An arginine on a target helix, with leucines to one side and acidic residues to the other, meets both chains of an antibody Fv. It belongs to a cyanophycin synthase-like N-terminal domain-containing protein from Eggerthellaceae.

Target sequence, possibly a single domain: MLVLERIAVRADRISVLVRLAPGAPRRTDAALAARVVAAFPDLPRHACVNDRGSTFSAVMNDTPLPHLLEHLVISLMLRDDATPAHAVHVGTTEWLNEAEGLARVEVTYTDDLVALRALRDATAFLNDEGRE

Starting Fv: VH: DVQLQESGPSLVKPSQTLSLTCSVTGDNIIINFGSWIRKFPGNRLEYMGFVLFTGRTGYNPSLKSRISITRDTSKNQYYLDLNSVTTEDTATYYCANEFNMYWGQGTLVTVSA VL: DIVLTQSPATLSVTPGNSVSLSCRASQSVRSKLHWYQQKSHESPRLLIKYASTRNSGIPSRFSGSGSGTDFTLSINSVETEDFGMYFCQQEYGSLTTFGGGTKLEIK

The predicted pose of the binder on its target:
Amino acid sequence: MLVLERIAVRADRISVLVRLAPGAPRRTDAALAARVVAAFPDLPRHACVNDRGSTFSAVMNDTPLPHLLEHLVISLMLRDDATPAHAVHVGTTEWLNEAEGLARVEVTYTDDLVALRALRDATAFLNDEGRE
Amino acid sequence: DVQLQESGPSLVKPSQTLSLTCSVTGDNIIINFGSWIRKFPGNRLEYMGFVLFTGRTGYNPSLKSRISITRDTSKNQYYLDLNSVTTEDTATYYCANEFNMYWGQGTLVTVSA
Amino acid sequence: DIVLTQSPATLSVTPGNSVSLSCRASQSVRSKLHWYQQKSHESPRLLIKYASTRNSGIPSRFSGSGSGTDFTLSINSVETEDFGMYFCQQEYGSLTTFGGGTKLEIK
């Protein structure tokens, strides 16, 4: 389960502190990734700086759960009709304290209402899928 | 858990300004994505508008600039002002947090001479 | 303005039977359509989000379907606690709108 502890909306980005509950998985696995891709078929093609390749597909089966959250927020913003068709969103995820399950996720946005709704919906999606 | 509570007058005279407060408790998420919705006596719901943490607002065009929604993040409150009310503004007023999709209990406001 | 038209306005049913409630949007809202229940003297309760996803704690007898402009809330084997008002809400535009509601009442 993911809990959002702090949300900051800046002029060009949203920054969120994400806490994973004790006992929640810290990382994705292939089963979760498959279920998520069924709902978000664009995810594997997201550009992503990682040590295995140039897209999210290279790491999506074994990456920090907050990193998956970042890409879900981007996917939801891109599918929103208020987002310009050529919009590019930049996201970052880092552990602040991996042992305690605390990460920072940041994404750029074009519309703060869209970004807030995307963050709400991505968090709810992961919490619902995590229960199954 | 998040709790929202509306407060303000239950009776307002025509032509006056209706002013309500929404108090949010129990939620540690600092972002207020607050909205006001009202239910008329015939059970029709009307979305009145929202205010974001950034201060950005969006208002229902039918309220013709009579509406103002503001916030005070230090108090975890947001506010509704509806100017120049008439008896047609008699309704139960709800505040809601759109981020958590929680609604307050609602407060009945009667506009009567 | 995206107009949501709910039908029927009133639906009378004997407990144990199943019903379907309709919500039609004046333009596509994709899947950004939610269903609420409101009983007398209570706040609206979220039942279904995004057309088909049941909210946490909602009984499995409630289900939603549809996309675009035509949406349905189905209640299998209506129970006595299910009577009340049902509203659809769209969240496609920056300003949301509600349907006029369907009253579910005992036959």
């Amino acid at each position: 389960m993911l809990v959002l502890e702090r949300i900051a909306v800046r002029a060009d980005r949203i920054s969120v502190l994400v806490r994973l509950a004790p006992g929640a998985p810290r990382r994705t696995d292939a089963a979760l990734a498959a279920r998520v891709v069924a709902a978000f078929p664009d995810l594997p093609r997201h550009a992503c700086v990682n040590d295995r390749g140039s897209t999210f597909s290279a790491v999506m089966n074994d990456t920090p759960l907050p990193h998956l959250l970042e890409h879900l927020v981007i996917s939801l913003m891109l599918r929103d009709d208020a987002t310009p068709a050529h919009a590019v969103h930049v996201g970052t995820t880092e552990w602040l304290n991996e042992a305690e399950g605390l990460a920072r996720v940041e994404v750029t946005y074009t519309d703060d209402l869209v970004a807030l709704r995307a963050l709400r919906d991505a968090t709810a999606f992961l919490n619902d899928e995590g229960r199954e | 858990d998040v709790q929202l509570q509306e407060s303000g007058p239950s009776l307002v005279k025509p032509s006056q300004t209706l002013s309500l407060t929404c108090s949010v408790t129990g939620d540690n998420i600092i972002i207020n994505f607050g909205s006001w919705i009202r239910k008329f006596p015939g059970n029709r719901l009307e979305y009145m508008g929202f205010v974001l943490f950034t201060g950005r607002t969006g208002y229902n065009p039918s309220l013709k600039s009579r509406i103002s929604i503001t916030r005070d993040t230090s108090k975890n409150q947001y506010y509704l002002d509806l100017n120049s009310v008439t008896t047609e503004d008699t309704a139960t007023y709800y505040c809601a947090n759109e981020f958590n999709m929680y609604w307050g209990q609602g407060t009945l406001v009667t506009v009567s001479a | 303005d995206i107009v949501l038209t709910q039908s029927p306005a009133t639906l009378s049913v004997t407990p144990g039977n199943s019903v379907s409630l309709s919500c039609r949007a004046s333009q596509s809202v994709r899947s950004k359509l939610h269903w609420y229940q409101q009983k007398s003297h209570e706040s609206p309760r979220l039942l279904i989000k995004y057309a088909s996803t049941r909210n946490s704690g909602i009984p499995s007898r409630f289900s939603g379907s549809g996309s675009g402009t035509d949406f349905t809330l189905s209640i299998n084997s209506v129970e006595t606690e299910d009577f009340g008002m049902y509203f659809c809400q769209q969240e496609y535009g920056s300003l949301t709108t509600f349907g006029g509601g369907t009253k579910l009442e005992i036959k």

All structures and outcomes here are model predictions, untested by experiment. Binder residues are marked VH or VL, unmarked residues are the target's, and numbering runs sequentially along each chain, making that arginine R120. Each round modifies the parent, the best design so far.

Problem: VH F33 rests against L113. VL E91 forms salt bridges with R117 and R120, also packing and making a backbone hydrogen bond with R117. What does VH F33E + VL E91D do?

Solution: It badly underperforms in silico and is dropped. No reliable binding pose emerges. Placing a charge against leucine is a plausible cause, but the shortened acid could contribute.

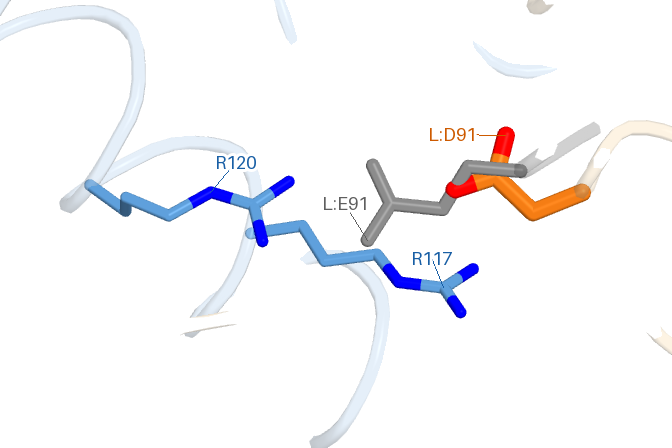
VL E91D overlaid on the parent's pose near R117 and R120, with the old side chain gray, the new one orange and target residues blue. Dashes in these pictures mark polar contacts in a single prediction; only those that persist from model to model count as bonds in the text.

Problem: VH N32 has no lasting target contact, while VL G93 makes a backbone hydrogen bond to R117. How does VH N32L + VL G93A fare?

Solution: The pair is predicted to be beneficial and is kept. VH L32 remains uninvolved, VL A93 retains the bond, and VH F53 now meets V9. Either swap might steady its loop, though the contacts leave the cause open.

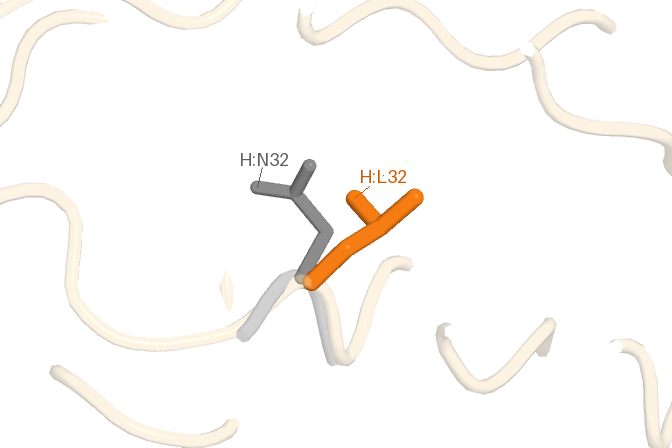
VH N32L, with no target residue near enough to draw.

Problem: VH F33 touches L113 and VH F53 touches V9. What follows from VH F33E + VH F53I?

Solution: The modelled interaction gets much weaker, so the parent stays. VH I53 reaches I7, V9 and L116, but VH E33 finds no stable partner, and VH F99 trades L4, I7 and L119 for R117. Glutamate probably suits this hydrophobic surface poorly.

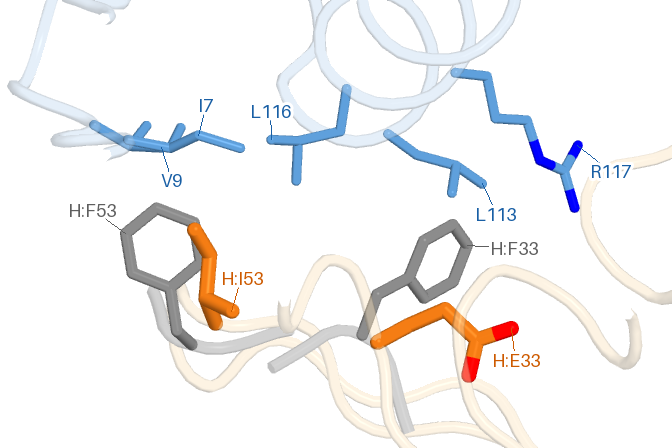
VH F33E + VH F53I with I7, V9, L113, L116 and R117.

Problem: VH F33 lies against L113, and VL S94 has a backbone hydrogen bond to R117. What about VH F33I + VL S94E?

Solution: The combination is predicted to be neutral and is not adopted. VH I33 contacts L113 and L116, while VH L52 loses L116. VL E94 keeps the bond and touches L113, but sits near the similarly charged D111. Isoleucine seems an acceptable hydrophobic substitute, although opposing effects may cancel.

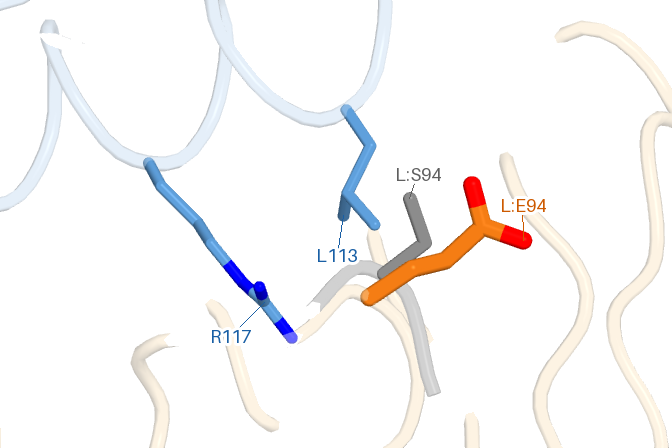
VL S94E beside L113 and R117.

Problem: VH L52 nestles among D112, L113 and L116, while VL Y92 leans on D81 and hydrogen-bonds to it. How does VH L52F + VL Y92G compare?

Solution: It is predicted to weaken binding greatly and is discarded. The Fv cannot be placed with confidence. Phenylalanine may crowd the helix, or losing the tyrosine may matter.

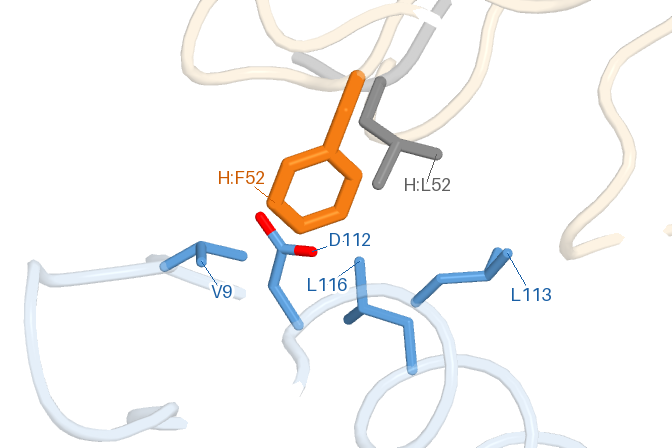
VH L52F with V9, D112, L113 and L116.

Problem: VH F53 contacts V9, and VL E91 pairs with R117 and R120. What comes of VH F53L + VL E91D?

Solution: The variant underperforms in silico, leaving the parent in place. VH L53 shifts to I7, and VL D91 keeps the R120 bridge but only the backbone bond to R117. Despite new packing by VH I30 and VH R56, VH F99 loses L4, I7 and L119, which may explain the decline.

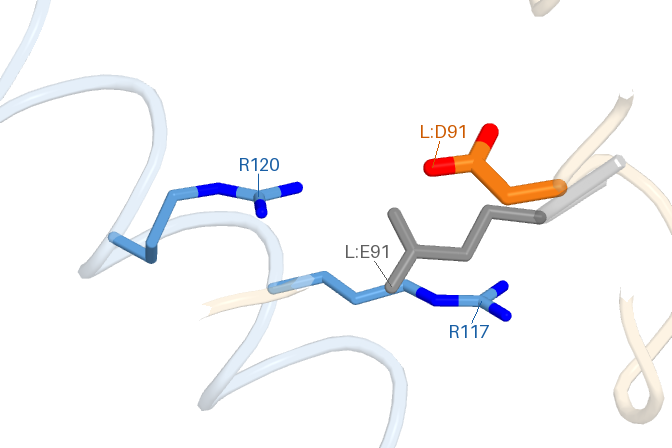
VL E91D beside R117 and R120.

Problem: VH R56 forms salt bridges with D111 and D112, and VL K32 with D80. What is the effect of VH R56K + VL K32H?

Solution: It is predicted to be strongly deleterious and is rejected. There is no dependable pose to inspect. Lysine may span neighbouring acids less well than arginine's broad tip, and histidine is mostly uncharged, so either swap could be responsible.

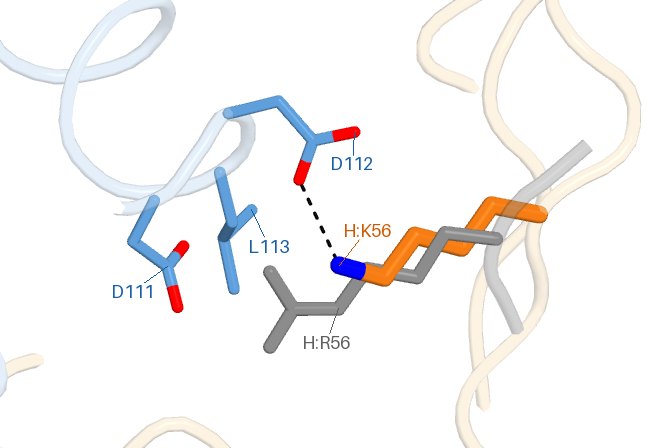
VH R56K near D111, D112 and L113.

Problem: VH F33 covers L113, while VH R56 pairs with D111 and D112. Where does VH F33Q + VH R56N lead?

Solution: The modelled interaction gets far weaker, and the parent stands. The pose is uncertain, but neutral amides would plausibly sacrifice both hydrophobic packing and charge pairing.

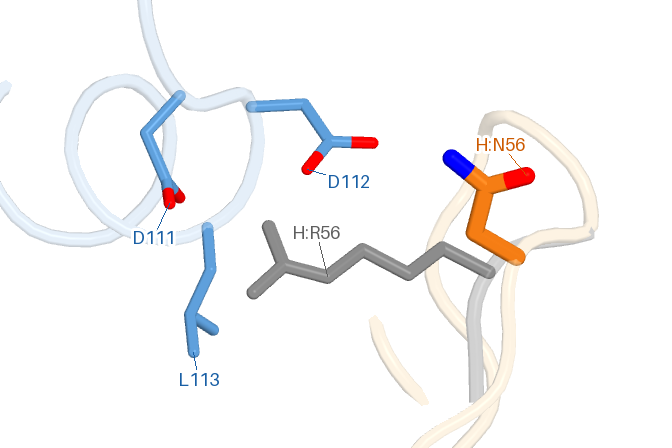
VH R56N overlaid on the parent's pose near D111, D112 and L113.

Problem: VH F53 sits against V9, and VL Y92 against D81. What happens with VH F53I + VL Y92G?

Solution: Predicted binding is about unchanged, and neither swap is retained. VH I53 moves to L116, VL G92 disengages, and VH F33 gains R117. Tolerance here suggests that their earlier companions, VH F33E and VH L52F, drove those large losses.

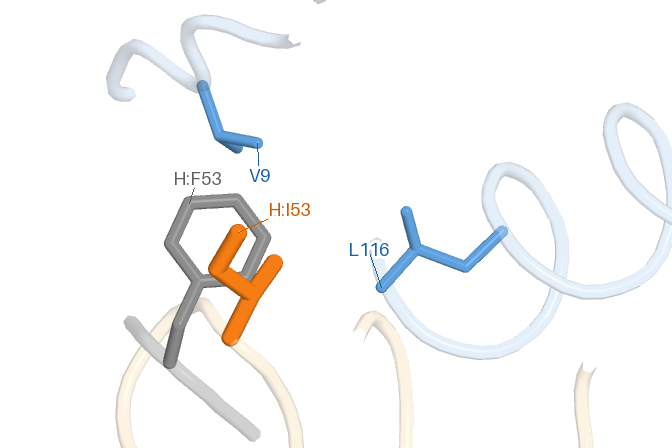
VH F53I with V9 and L116.

Problem: In the parent, VH I30 contacts L4 and I7, and VH F53 contacts V9. How does VH I30T + VH F53I perform?

Solution: It is predicted to weaken binding and is set aside. VH T30 only grazes I7, while VH I53 meets I7 and V9. Contacts rearrange elsewhere: VH E98 gains a bridge to R117, but VH F33 trades L113 for L116, VH T54 loses its D112 hydrogen bond, and VH R56 its D111 bridge. Smaller, more polar threonine may cover the hydrophobic strand poorly.

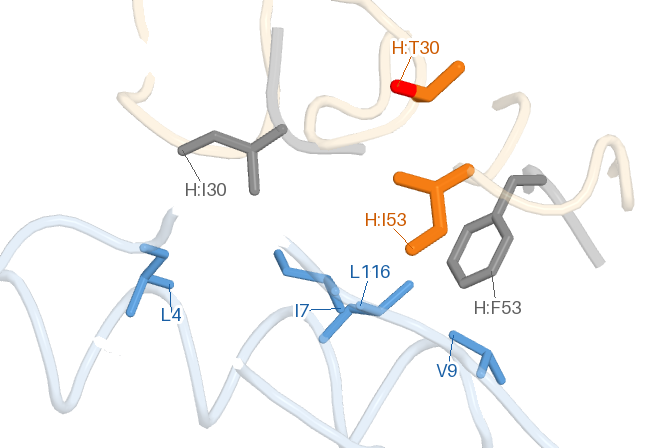
VH I30T + VH F53I with L4, I7, V9 and L116.

Problem: VL E91 bridges R117 and R120, and VL S94 makes a backbone hydrogen bond to R117. What does VL E91D + VL S94R bring?

Solution: It outperforms the parent in silico and replaces it. VL R94 adds a D111 salt bridge and L113 packing. VL D91 bridges only R120, and both positions keep their backbone bonds to R117. The new arginine probably outweighs the losses, which include bridges from VL R30 to D81 and VL K32 to D80, though its effect is not isolated.

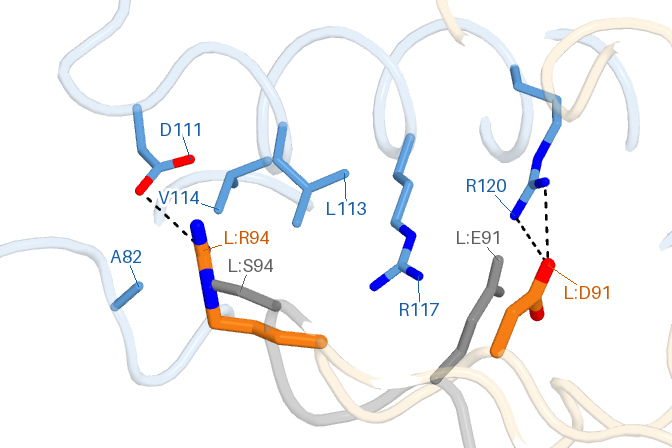
VL E91D + VL S94R with D111, L113, R117 and R120.

Problem: VL R30 now touches the like-charged R79, and VL R94 engages D111, L113 and R117. What results from VL R30S + VL R94T?

Solution: The modelled interaction gets weaker, so both arginines stay. VL S30 makes no lasting contact, and VL T94 holds L113 and R117 but not D111. Losing that bridge may cost more than any relief from repulsion returns.

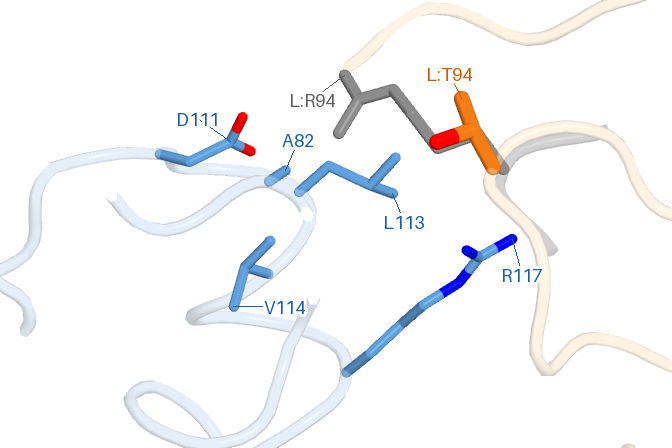
VL R94T with A82, D111, L113, V114 and R117.

Problem: VH M101 now only brushes R120, as VL Y92 does R117. What does VH M101F + VL Y92K change?

Solution: The pair is predicted to strengthen binding and is carried forward. VH F101 packs against R120, and VL K92 forms a salt bridge with D81. An aromatic ring suits arginine's flat charged group, and lysine complements aspartate, so both may help.

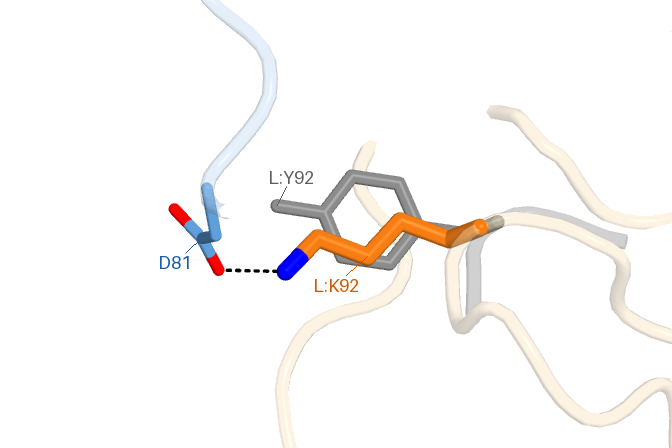
VL Y92K beside D81.

Problem: VH L52 contacts D112, L113 and L116, while VL D91 bridges R120 and makes a backbone bond to R117. How does VH L52A + VL D91R turn out?

Solution: It underperforms severely in silico and is abandoned. No trustworthy pose is available, but alanine probably leaves a gap, and arginine would bring positive charge against R117 and R120.

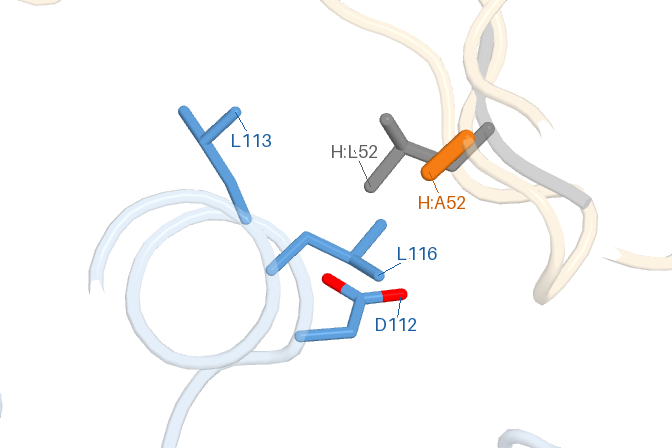
VH L52A overlaid on the parent's pose near D112, L113 and L116.

The overall best design carries VH N32L + VH M101F + VL E91D + VL Y92K + VL G93A + VL S94R. It far outperforms the start in silico, with a confidently predicted interface.

Its sequence: VH: DVQLQESGPSLVKPSQTLSLTCSVTGDNIIILFGSWIRKFPGNRLEYMGFVLFTGRTGYNPSLKSRISITRDTSKNQYYLDLNSVTTEDTATYYCANEFNFYWGQGTLVTVSA VL: DIVLTQSPATLSVTPGNSVSLSCRASQSVRSKLHWYQQKSHESPRLLIKYASTRNSGIPSRFSGSGSGTDFTLSINSVETEDFGMYFCQQDKARLTTFGGGTKLEIK

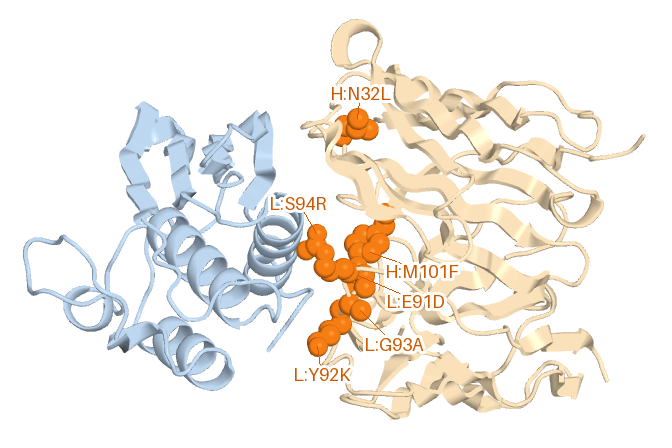
The whole final complex, with the target pale blue, the binder pale orange and side chains that differ from the start as orange spheres.

The predictions favor a hydrophobic centre bordered by complementary charges, although paired swaps leave individual contributions uncertain. Nonpolar VH I30, VH I31 and VH F99 cover the strand around I7. The helix at L113 and L116 takes VH F50, leucine at VH 52, and phenylalanine or perhaps isoleucine at VH 33.

Around that centre, they favor arginines at VH 56 and VL 94 for the D111 and D112 patch, and lysine at VL 92 for D81. R120 is met by an acid at VL 91, a ring at VH 101 and a hydrogen bond from VL Y50, while backbone bonds with the loop around VL 93 hold R117. The predictions argue against polar residues at VH 30 or VH 33, resizing VH L52, removing the arginines facing D111, and placing positive charge at VL 91.